Side-chain replacements in an antibody Fv against a phage regulatory protein

The target was a regulatory protein, or one domain of it, from an unclassified Caudoviricetes phage.

Target sequence: MPRLAKSKEDKQRQSLVDAIDLYMIGKIRSGADSRTAARSLGIPYSTLNKRRQNPGSFTLREIQFIANVLNVSVPSLLGEKD

Starting heavy (HC) and light (LC) chains, each numbered sequentially: VH: QVQLQQSDAELVKPGASVKISCKASGYISTDSYMHWVKQKPEQGLEWIGYIDLGDGDTKYNEKFKGKATLTADKSSSTAYMQLNSLTSEDSAVYFCKMNGDGYWGQGTTLTVSS VL: DIVMTQSQKFMSTSLGNRVSVTCKASQNIVYQLAWFQQKPGQSPKTLIYSISYRNSGVPDRFTGSGSGTDFTLTINNVQSEDLAEYFCQQFEDGPMTFGGGTKLEIK

In silico complex, binder last:
């Protein structure tokens, strides 16, 4: 099967995961455990892990809350221009 | 390049308390955690807990609650671990470790002997 | 508690070789898997944090990899100063826990 180019939705999902991972790595460098870092992002750790494996499953509320914690717009979180 | 300097080795009797210090020098971020780790050759490494140097919040391994108390003096960049009601099982090398990307102190050997 | 298992307690190799130290977790590790080195009579030194991020001042010949429950520290072009014990560590959830260590001997 030929490899297909990533869709716009795939790029948006990857942008969201990348932003979450960047935030988590920053909290981890400070020495916090991953569960504590997830709590500071406003989402239970087990839920974050499930969502990360299937980013299309993030709810609008979760995305809006994450954007607020990261102090970015929702479009920016998804890799779009404001 | 953070350097961590721990207080000297201690030889104490059972039932006593000890307070081990860990002084950080160099560039220290305001978002930093100080961890404490116990090392025994036969039992390996055990995490005791951390203190958030920014706000003083602590988290403990359940095994060390009541045994260890973690404090910090932000103005001197020094963290402290007090160990209470010492027994021979507390004899170990204790390390402070700063952050997740990790600077380790030189270790403090505690010997509890009657 | 997440149990970290290093199945190989001892490894022996020659200068210039490539070795892999493995670590298995009892639960998935997504973010916080670290590797540290402890030389005889010395304090530990963190080599790798967050699975694959090399700490400052750590030579490029040290690389971390893995996902899920299986993690590897790879040492390329082994040098005499790599004589040490190597530990994996997690702080994903619960108490921070450590592998039992792997001693690397160099001939």
């Amino acid at each position: 099967m030929p490899r297909l180019a990533k869709s716009k939705e795939d790029k948006q999902r990857q942008s969201l995961v990348d932003a979450i991972d960047l935030y988590m790595i920053g909290k981890i460098r400070s020495g916090a455990d991953s569960r504590t870092a997830a709590r500071s992002l406003g989402i239970p750790y087990s839920t974050l892990n499930k969502r990360r494996q299937n980013p299309g499953s993030f709810t609008l509320r979760e995305i809006q809350f994450i954007a607020n914690v990261l102090n970015v717009s929702v479009p920016s979180l998804l890799g779009e221009k404001d | 390049q953070v350097q961590l300097q721990q207080s000297d080795a201690e030889l104490v009797k059972p039932g006593a308390s000890v307070k081990i210090s860990c002084k950080a020098s160099g560039y220290i971020s305001t978002d930093s955690y100080m961890h404490w780790v116990k090392q025994k050759p036969e039992q390996g490494l055990e995490w005791i807990g951390y203190i958030d140097l920014g706000d003083g919040d602590t988290k403990y391994n359940e095994k060390f609650k009541g045994k260890a108390t973690l404090t910090a003096d932000k103005s001197s960049s020094t963290a402290y671990m007090q160990l209470n009601s010492l027994t021979s099982e507390d004899s170990a090398v204790y390390f402070c470790k700063m952050n997740g990307d990790g600077y380790w102190g030189q270790g403090t050997t505690l010997t509890v002997s009657s | 508690d997440i149990v970290m298992t290093q199945s190989q307690k001892f490894m022996s190799t020659s200068l210039g070789n490539r070795v892999s130290v493995t670590c298995k977790a009892s639960q998935n590790i997504v973010y916080q898997l670290a590797w540290f080195q402890q030389k005889p009579g010395q304090s530990p030194k963190t080599l790798i944090y967050s699975i694959s991020y090399r700490n400052s001042g750590v030579p490029d010949r040290f690389t971390g990899s893995g996902s899920g429950t299986d993690f590897t520290l790879t040492i390329n072009n082994v040098q005499s100063e790599d004589l040490a014990e190597y530990f994996c560590q997690q702080f994903e959830d619960g108490p921070m826990t450590f592998g039992g260590g792997t001693k690397l001997e160099i001939k």

All structures and effects on binding were computational predictions, not measurements.

The first variant combined HC Y33->L and LC F91->L. HC Y33 lay against target S30, G31 and A32, and LC F91 against A32 and D33 (residues without HC or LC are the target's). Predicted binding deteriorated sharply from the starting design, which remained the current lead. No reliable complex emerged. Leucine may have lacked the flat surface needed at either site.

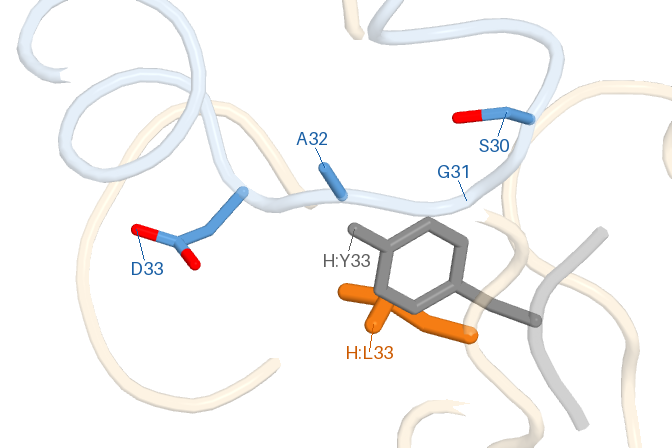
HC Y33->L, overlaid on the earlier pose near S30 to D33, with the old side chain gray, the new orange and target residues blue. Throughout, dashed lines are the polar contacts of just the one model drawn; the text counts only contacts that most of the models share.

HC H35->T replaced a histidine hydrogen-bonded to the G31 backbone. This gave a predicted affinity gain and became the current lead. The threonine made no stable target contact, but HC Y50 gained hydrogen bonds to D33 and T36, and HC K59 to T36. The smaller residue perhaps let these neighbors settle closer.

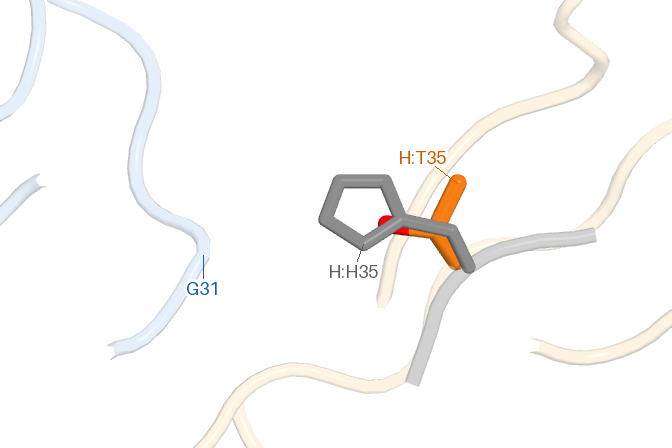
HC H35->T beside target G31.

LC E92->D shortened an acid that packed against and hydrogen-bonded to S34 and Y45. Computed affinity increased, and the replacement was kept. Aspartate preserved those contacts, although backbone bonds to S34 and R35 disappeared. LC D93 no longer sat close to the similarly charged D33, so reduced repulsion may have contributed.

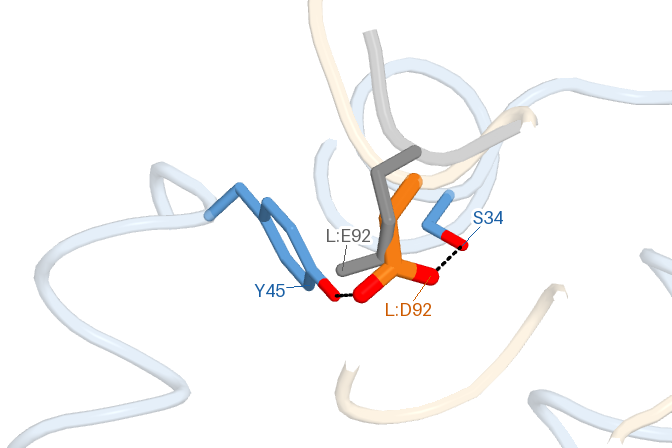
LC E92->D beside target S34 and Y45.

HC S32->L was paired with LC Y31->T. The serine only grazed S30, whereas the tyrosine hydrogen-bonded to D21 and R52 and lay against D21, M24, I28 and Y45. Together they severely impaired predicted binding, leaving no dependable pose. Losing the ring was a plausible, but not isolated, cause.

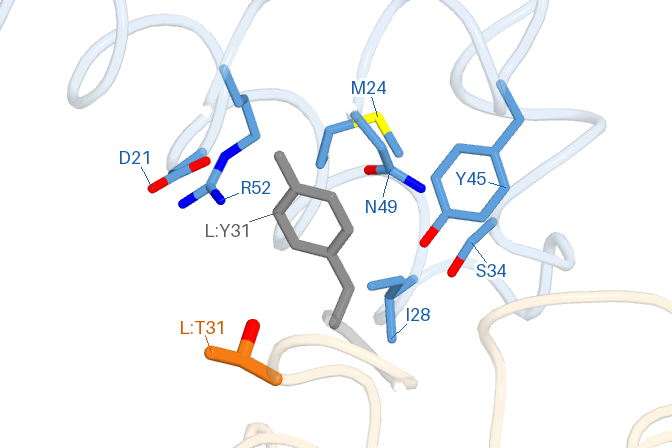
LC Y31->T, overlaid on the earlier pose near D21, M24, I28, Y45 and R52.

LC Y31->N then changed that same tyrosine alone. It hurt predicted binding badly, and again the complex could not be placed reliably. Asparagine can form hydrogen bonds, but was probably too small and polar to cover this partly hydrophobic patch.

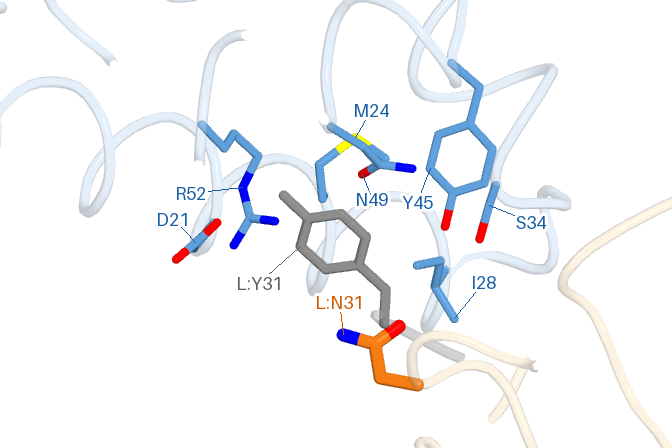
LC Y31->N near target D21, M24, I28, Y45 and R52.

HC Y33->E and LC Y31->W altered the tyrosines facing S30 to A32 and the M24 patch, respectively. Modelled binding fell far below the current lead, with no trustworthy pose. Either a charge against the target's loop or an oversized ring could have been responsible.

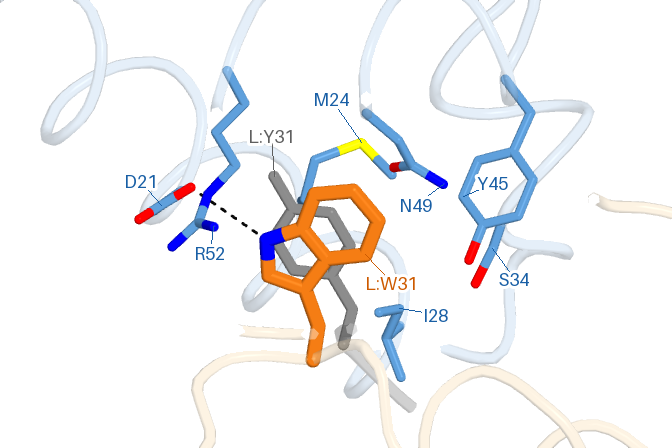
LC Y31->W near target D21, M24, I28, Y45 and R52.

LC Y49->E and LC D92->A replaced a framework tyrosine that packed against and hydrogen-bonded to R29, and the acid bound to S34 and Y45. The result was a large predicted affinity loss. The Fv docked differently, with LC E49 forming a salt bridge to R35 and the LC A92 backbone bonding to R52. Removing two anchors together probably destabilized the original arrangement.

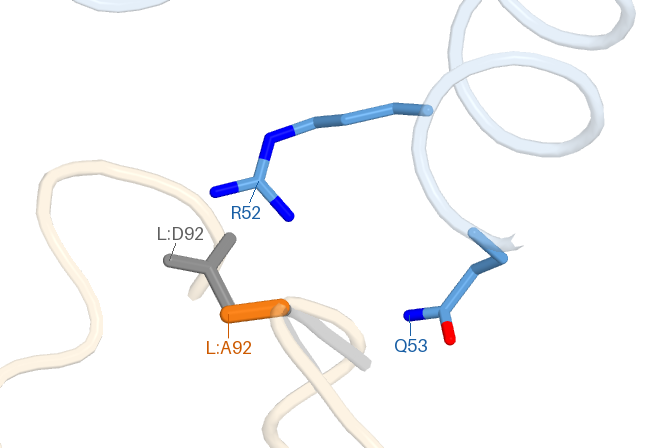
LC D92->A near target R52 and Q53, with the earlier binder overlaid on the new pose.

HC D101->E lengthened an acid salt-bridged to R29, while LC Q32->V replaced a glutamine that touched I28 and bonded to the A32 backbone. Computed affinity decreased greatly. The salt bridge and I28 contact survived, but the A32 bond did not. Suspicion fell on the branched, nonpolar valine, although it was not tested alone.

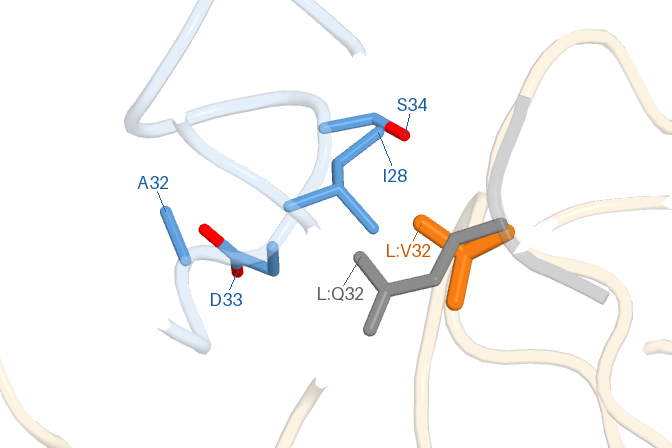
LC Q32->V near target I28, A32, D33 and S34.

LC V30->F enlarged a residue that only brushed Y45, N49 and R52. In this binder, it strongly impaired predicted binding. The ring packed against N49 and a few contacts formed elsewhere, but LC Y31 lost its packing with M24, I28 and Y45. The added bulk apparently dislodged a more valuable neighbor.

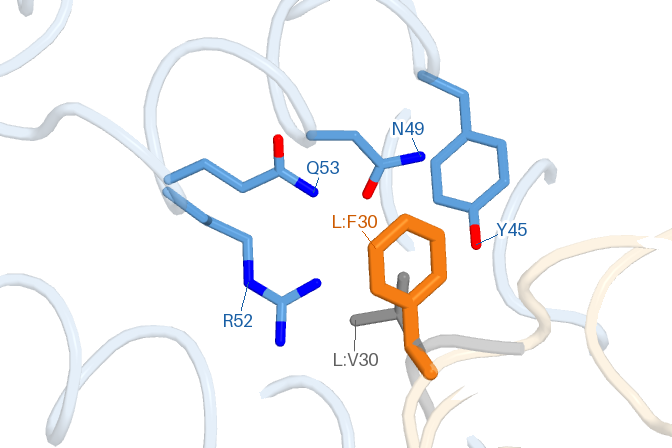
LC V30->F near target Y45, N49, R52 and Q53.

HC G100->N came with LC Q32->G. The glycine had a backbone hydrogen bond to R29, and the glutamine still contacted I28 and A32. The pair helped predicted binding, and both entered the current lead. HC N100 retained the backbone bond, packed against R29 and added a bond to the I28 backbone. LC G32 made little contact, but possibly left room for LC F91, which now reached I28. LC Y49 lost its hydrogen bond to R29. The two contributions could not be separated.

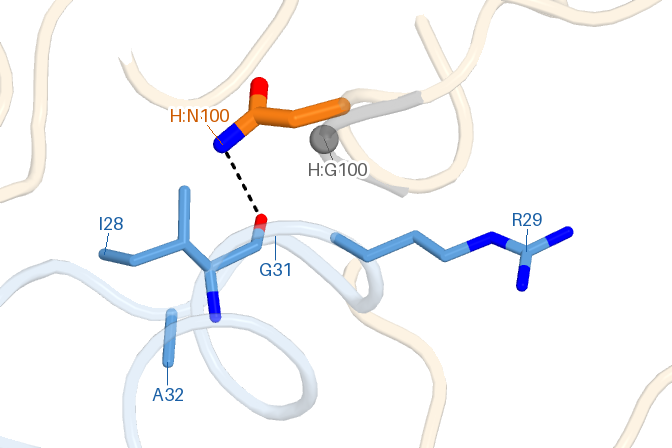
HC G100->N near target I28, R29, G31 and A32.

HC Y33->F and HC N99->G changed two residues resting against S30. Predicted binding held roughly steady, and neither was adopted. Phenylalanine reproduced the tyrosine's contacts, while glycine scarcely reached the target, suggesting that the HC N99 side chain contributed little.

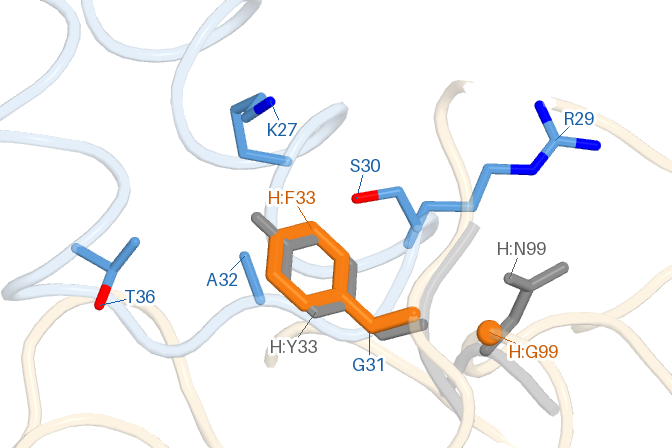
HC Y33->F and HC N99->G near target R29, S30, G31 and A32.

HC Y33->D and HC D101->Y replaced the ring against S30 to A32 and the acid paired with R29. A large predicted affinity loss followed, without a credible pose. Lost ring packing, lost charge pairing or both could have explained it.

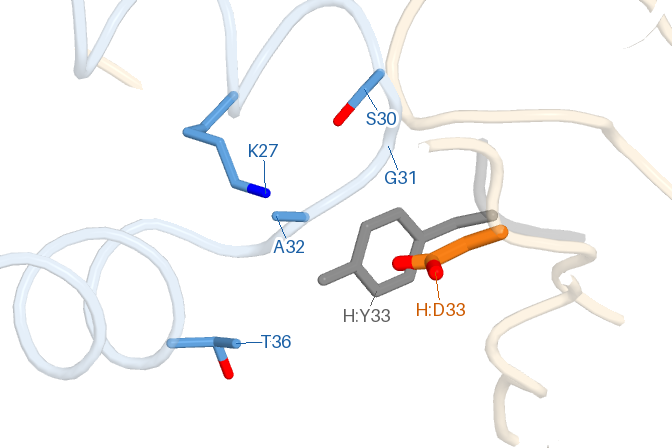
HC Y33->D, overlaid on the earlier pose near K27, S30, G31, A32 and T36.

LC Y31->F removed the hydroxyl from the tyrosine bonded to D21 and R52. Computed affinity approximately matched the current lead, which was retained. Both bonds vanished, but the ring packed against D21, M24, I25, Y45 and R52, and the backbone bonded to Y45. Given the asparagine result, the ring seemed more important than the hydroxyl.

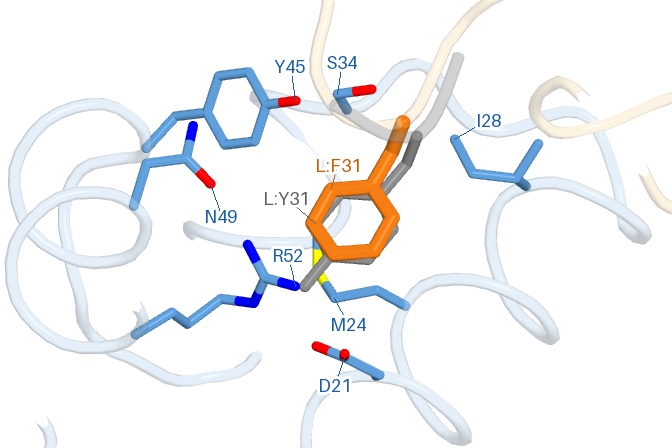
LC Y31->F near target D21, M24, I28, Y45 and R52.

HC Y33->F was next applied alone to the ring covering S30 to A32. It had little effect on predicted binding and was not kept. The packing and backbone bond to S30 persisted, implying that this hydroxyl was also dispensable.

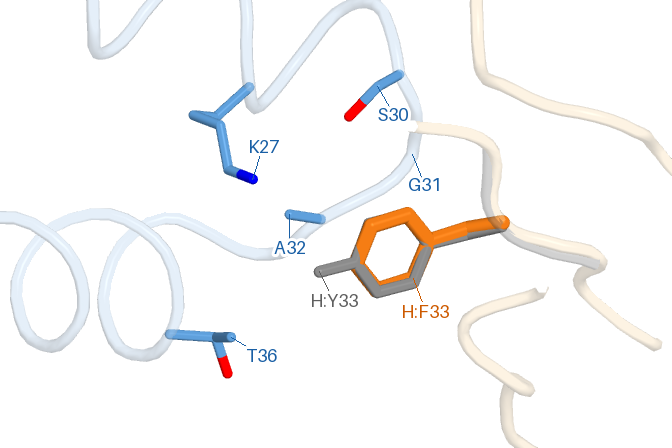
HC Y33->F near target K27, S30, G31, A32 and T36.

LC G32->F and LC Y49->F replaced a glycine that skimmed I28 and S34 and a tyrosine resting on R29. They hurt modelled binding severely. LC F49 stayed on R29, and LC F32 contacted M24, I28, S34 and Y45, but LC Y31 lost its Y45 packing and R52 bond. Crowding by LC F32 was the likelier explanation, though not isolated.

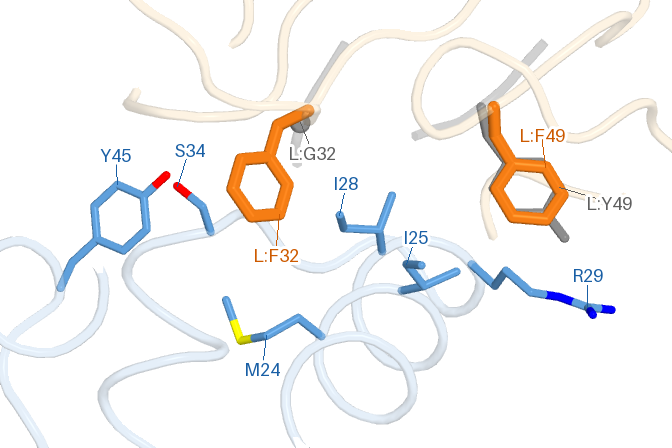
LC G32->F and LC Y49->F near target M24, I28, R29, S34 and Y45.

HC D101->E was tested alone on the acid paired with R29. Predicted binding stayed about level, and the current lead stood. Glutamate kept the packing and salt bridge, so either length appeared acceptable. This pointed further to LC Q32->V in the earlier pair, although the background had since changed.

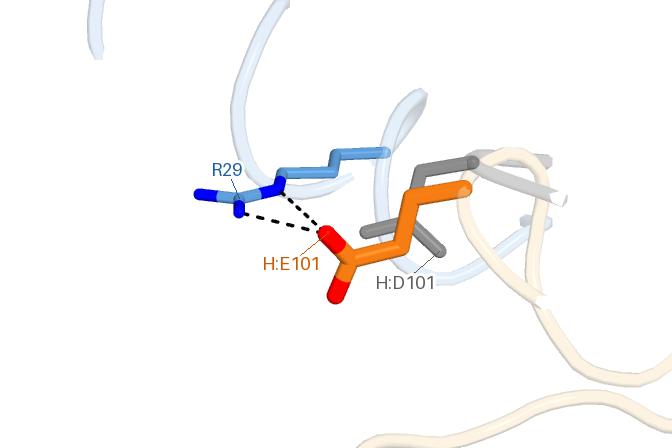
HC D101->E beside target R29.

HC N100->S shortened the asparagine that engaged I28 and R29. It produced a predicted affinity loss and was discarded. Serine made no lasting target contact, and HC K59 lost its bond to T36. The longer amide was probably needed to reach the I28 backbone.

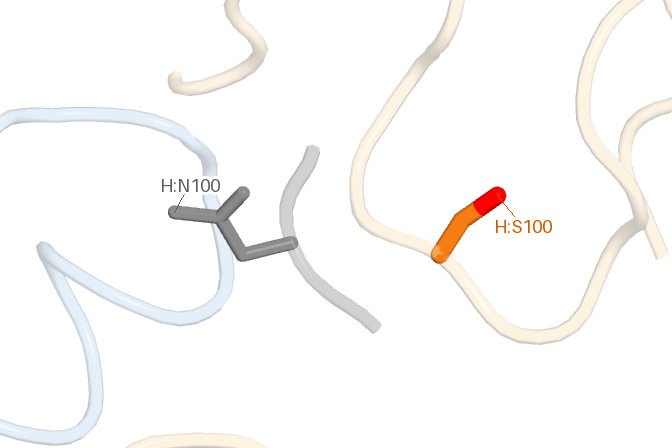
HC N100->S, with the earlier binder overlaid on the new pose and no target residue near enough to draw.

The best design therefore carried HC H35->T, HC G100->N, LC Q32->G and LC E92->D. Its interface was modelled confidently, and its predicted binding far exceeded that of the starting design.

Final sequences: VH: QVQLQQSDAELVKPGASVKISCKASGYISTDSYMTWVKQKPEQGLEWIGYIDLGDGDTKYNEKFKGKATLTADKSSSTAYMQLNSLTSEDSAVYFCKMNNDGYWGQGTTLTVSS VL: DIVMTQSQKFMSTSLGNRVSVTCKASQNIVYGLAWFQQKPGQSPKTLIYSISYRNSGVPDRFTGSGSGTDFTLTINNVQSEDLAEYFCQQFDDGPMTFGGGTKLEIK

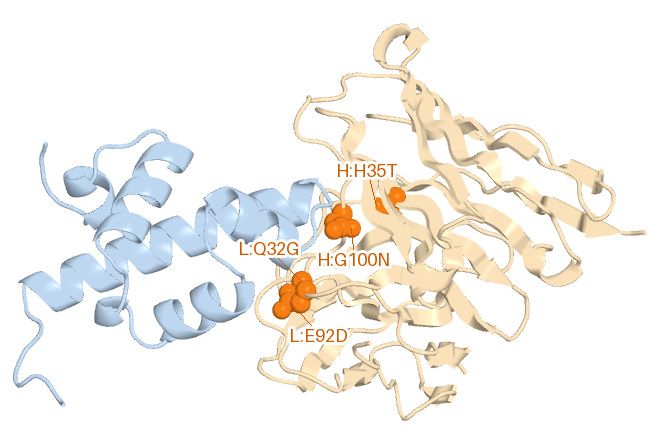
The final complex, with the target pale blue, the binder pale orange and the replaced side chains as orange spheres.

Overall, the predictions favored a tyrosine or phenylalanine ring at LC 31, against the target's D21, M24 and Y45, and at HC 33, against S30 to A32. They favored asparagine at HC 100 for I28 and R29, either acid at HC 101 for R29, and aspartate at LC 92 for S34 and Y45. Threonine was preferred to histidine at HC 35, apparently helping HC Y50 and HC K59 engage D33 and T36. LC Y49 and LC F91 supplied further packing, and HC D31 and LC D93 paired with K27 and R35, though none was varied alone.

The predictions disfavored a small polar residue at LC 31, serine at HC 100 and a bulky ring at LC 30. Less certainly, because these were changed only in pairs, they argued for glycine over valine or phenylalanine at LC 32, and against leucine or acids at HC 33 and tryptophan at LC 31. New contacts were not favored when they came at the expense of those made by LC Y31.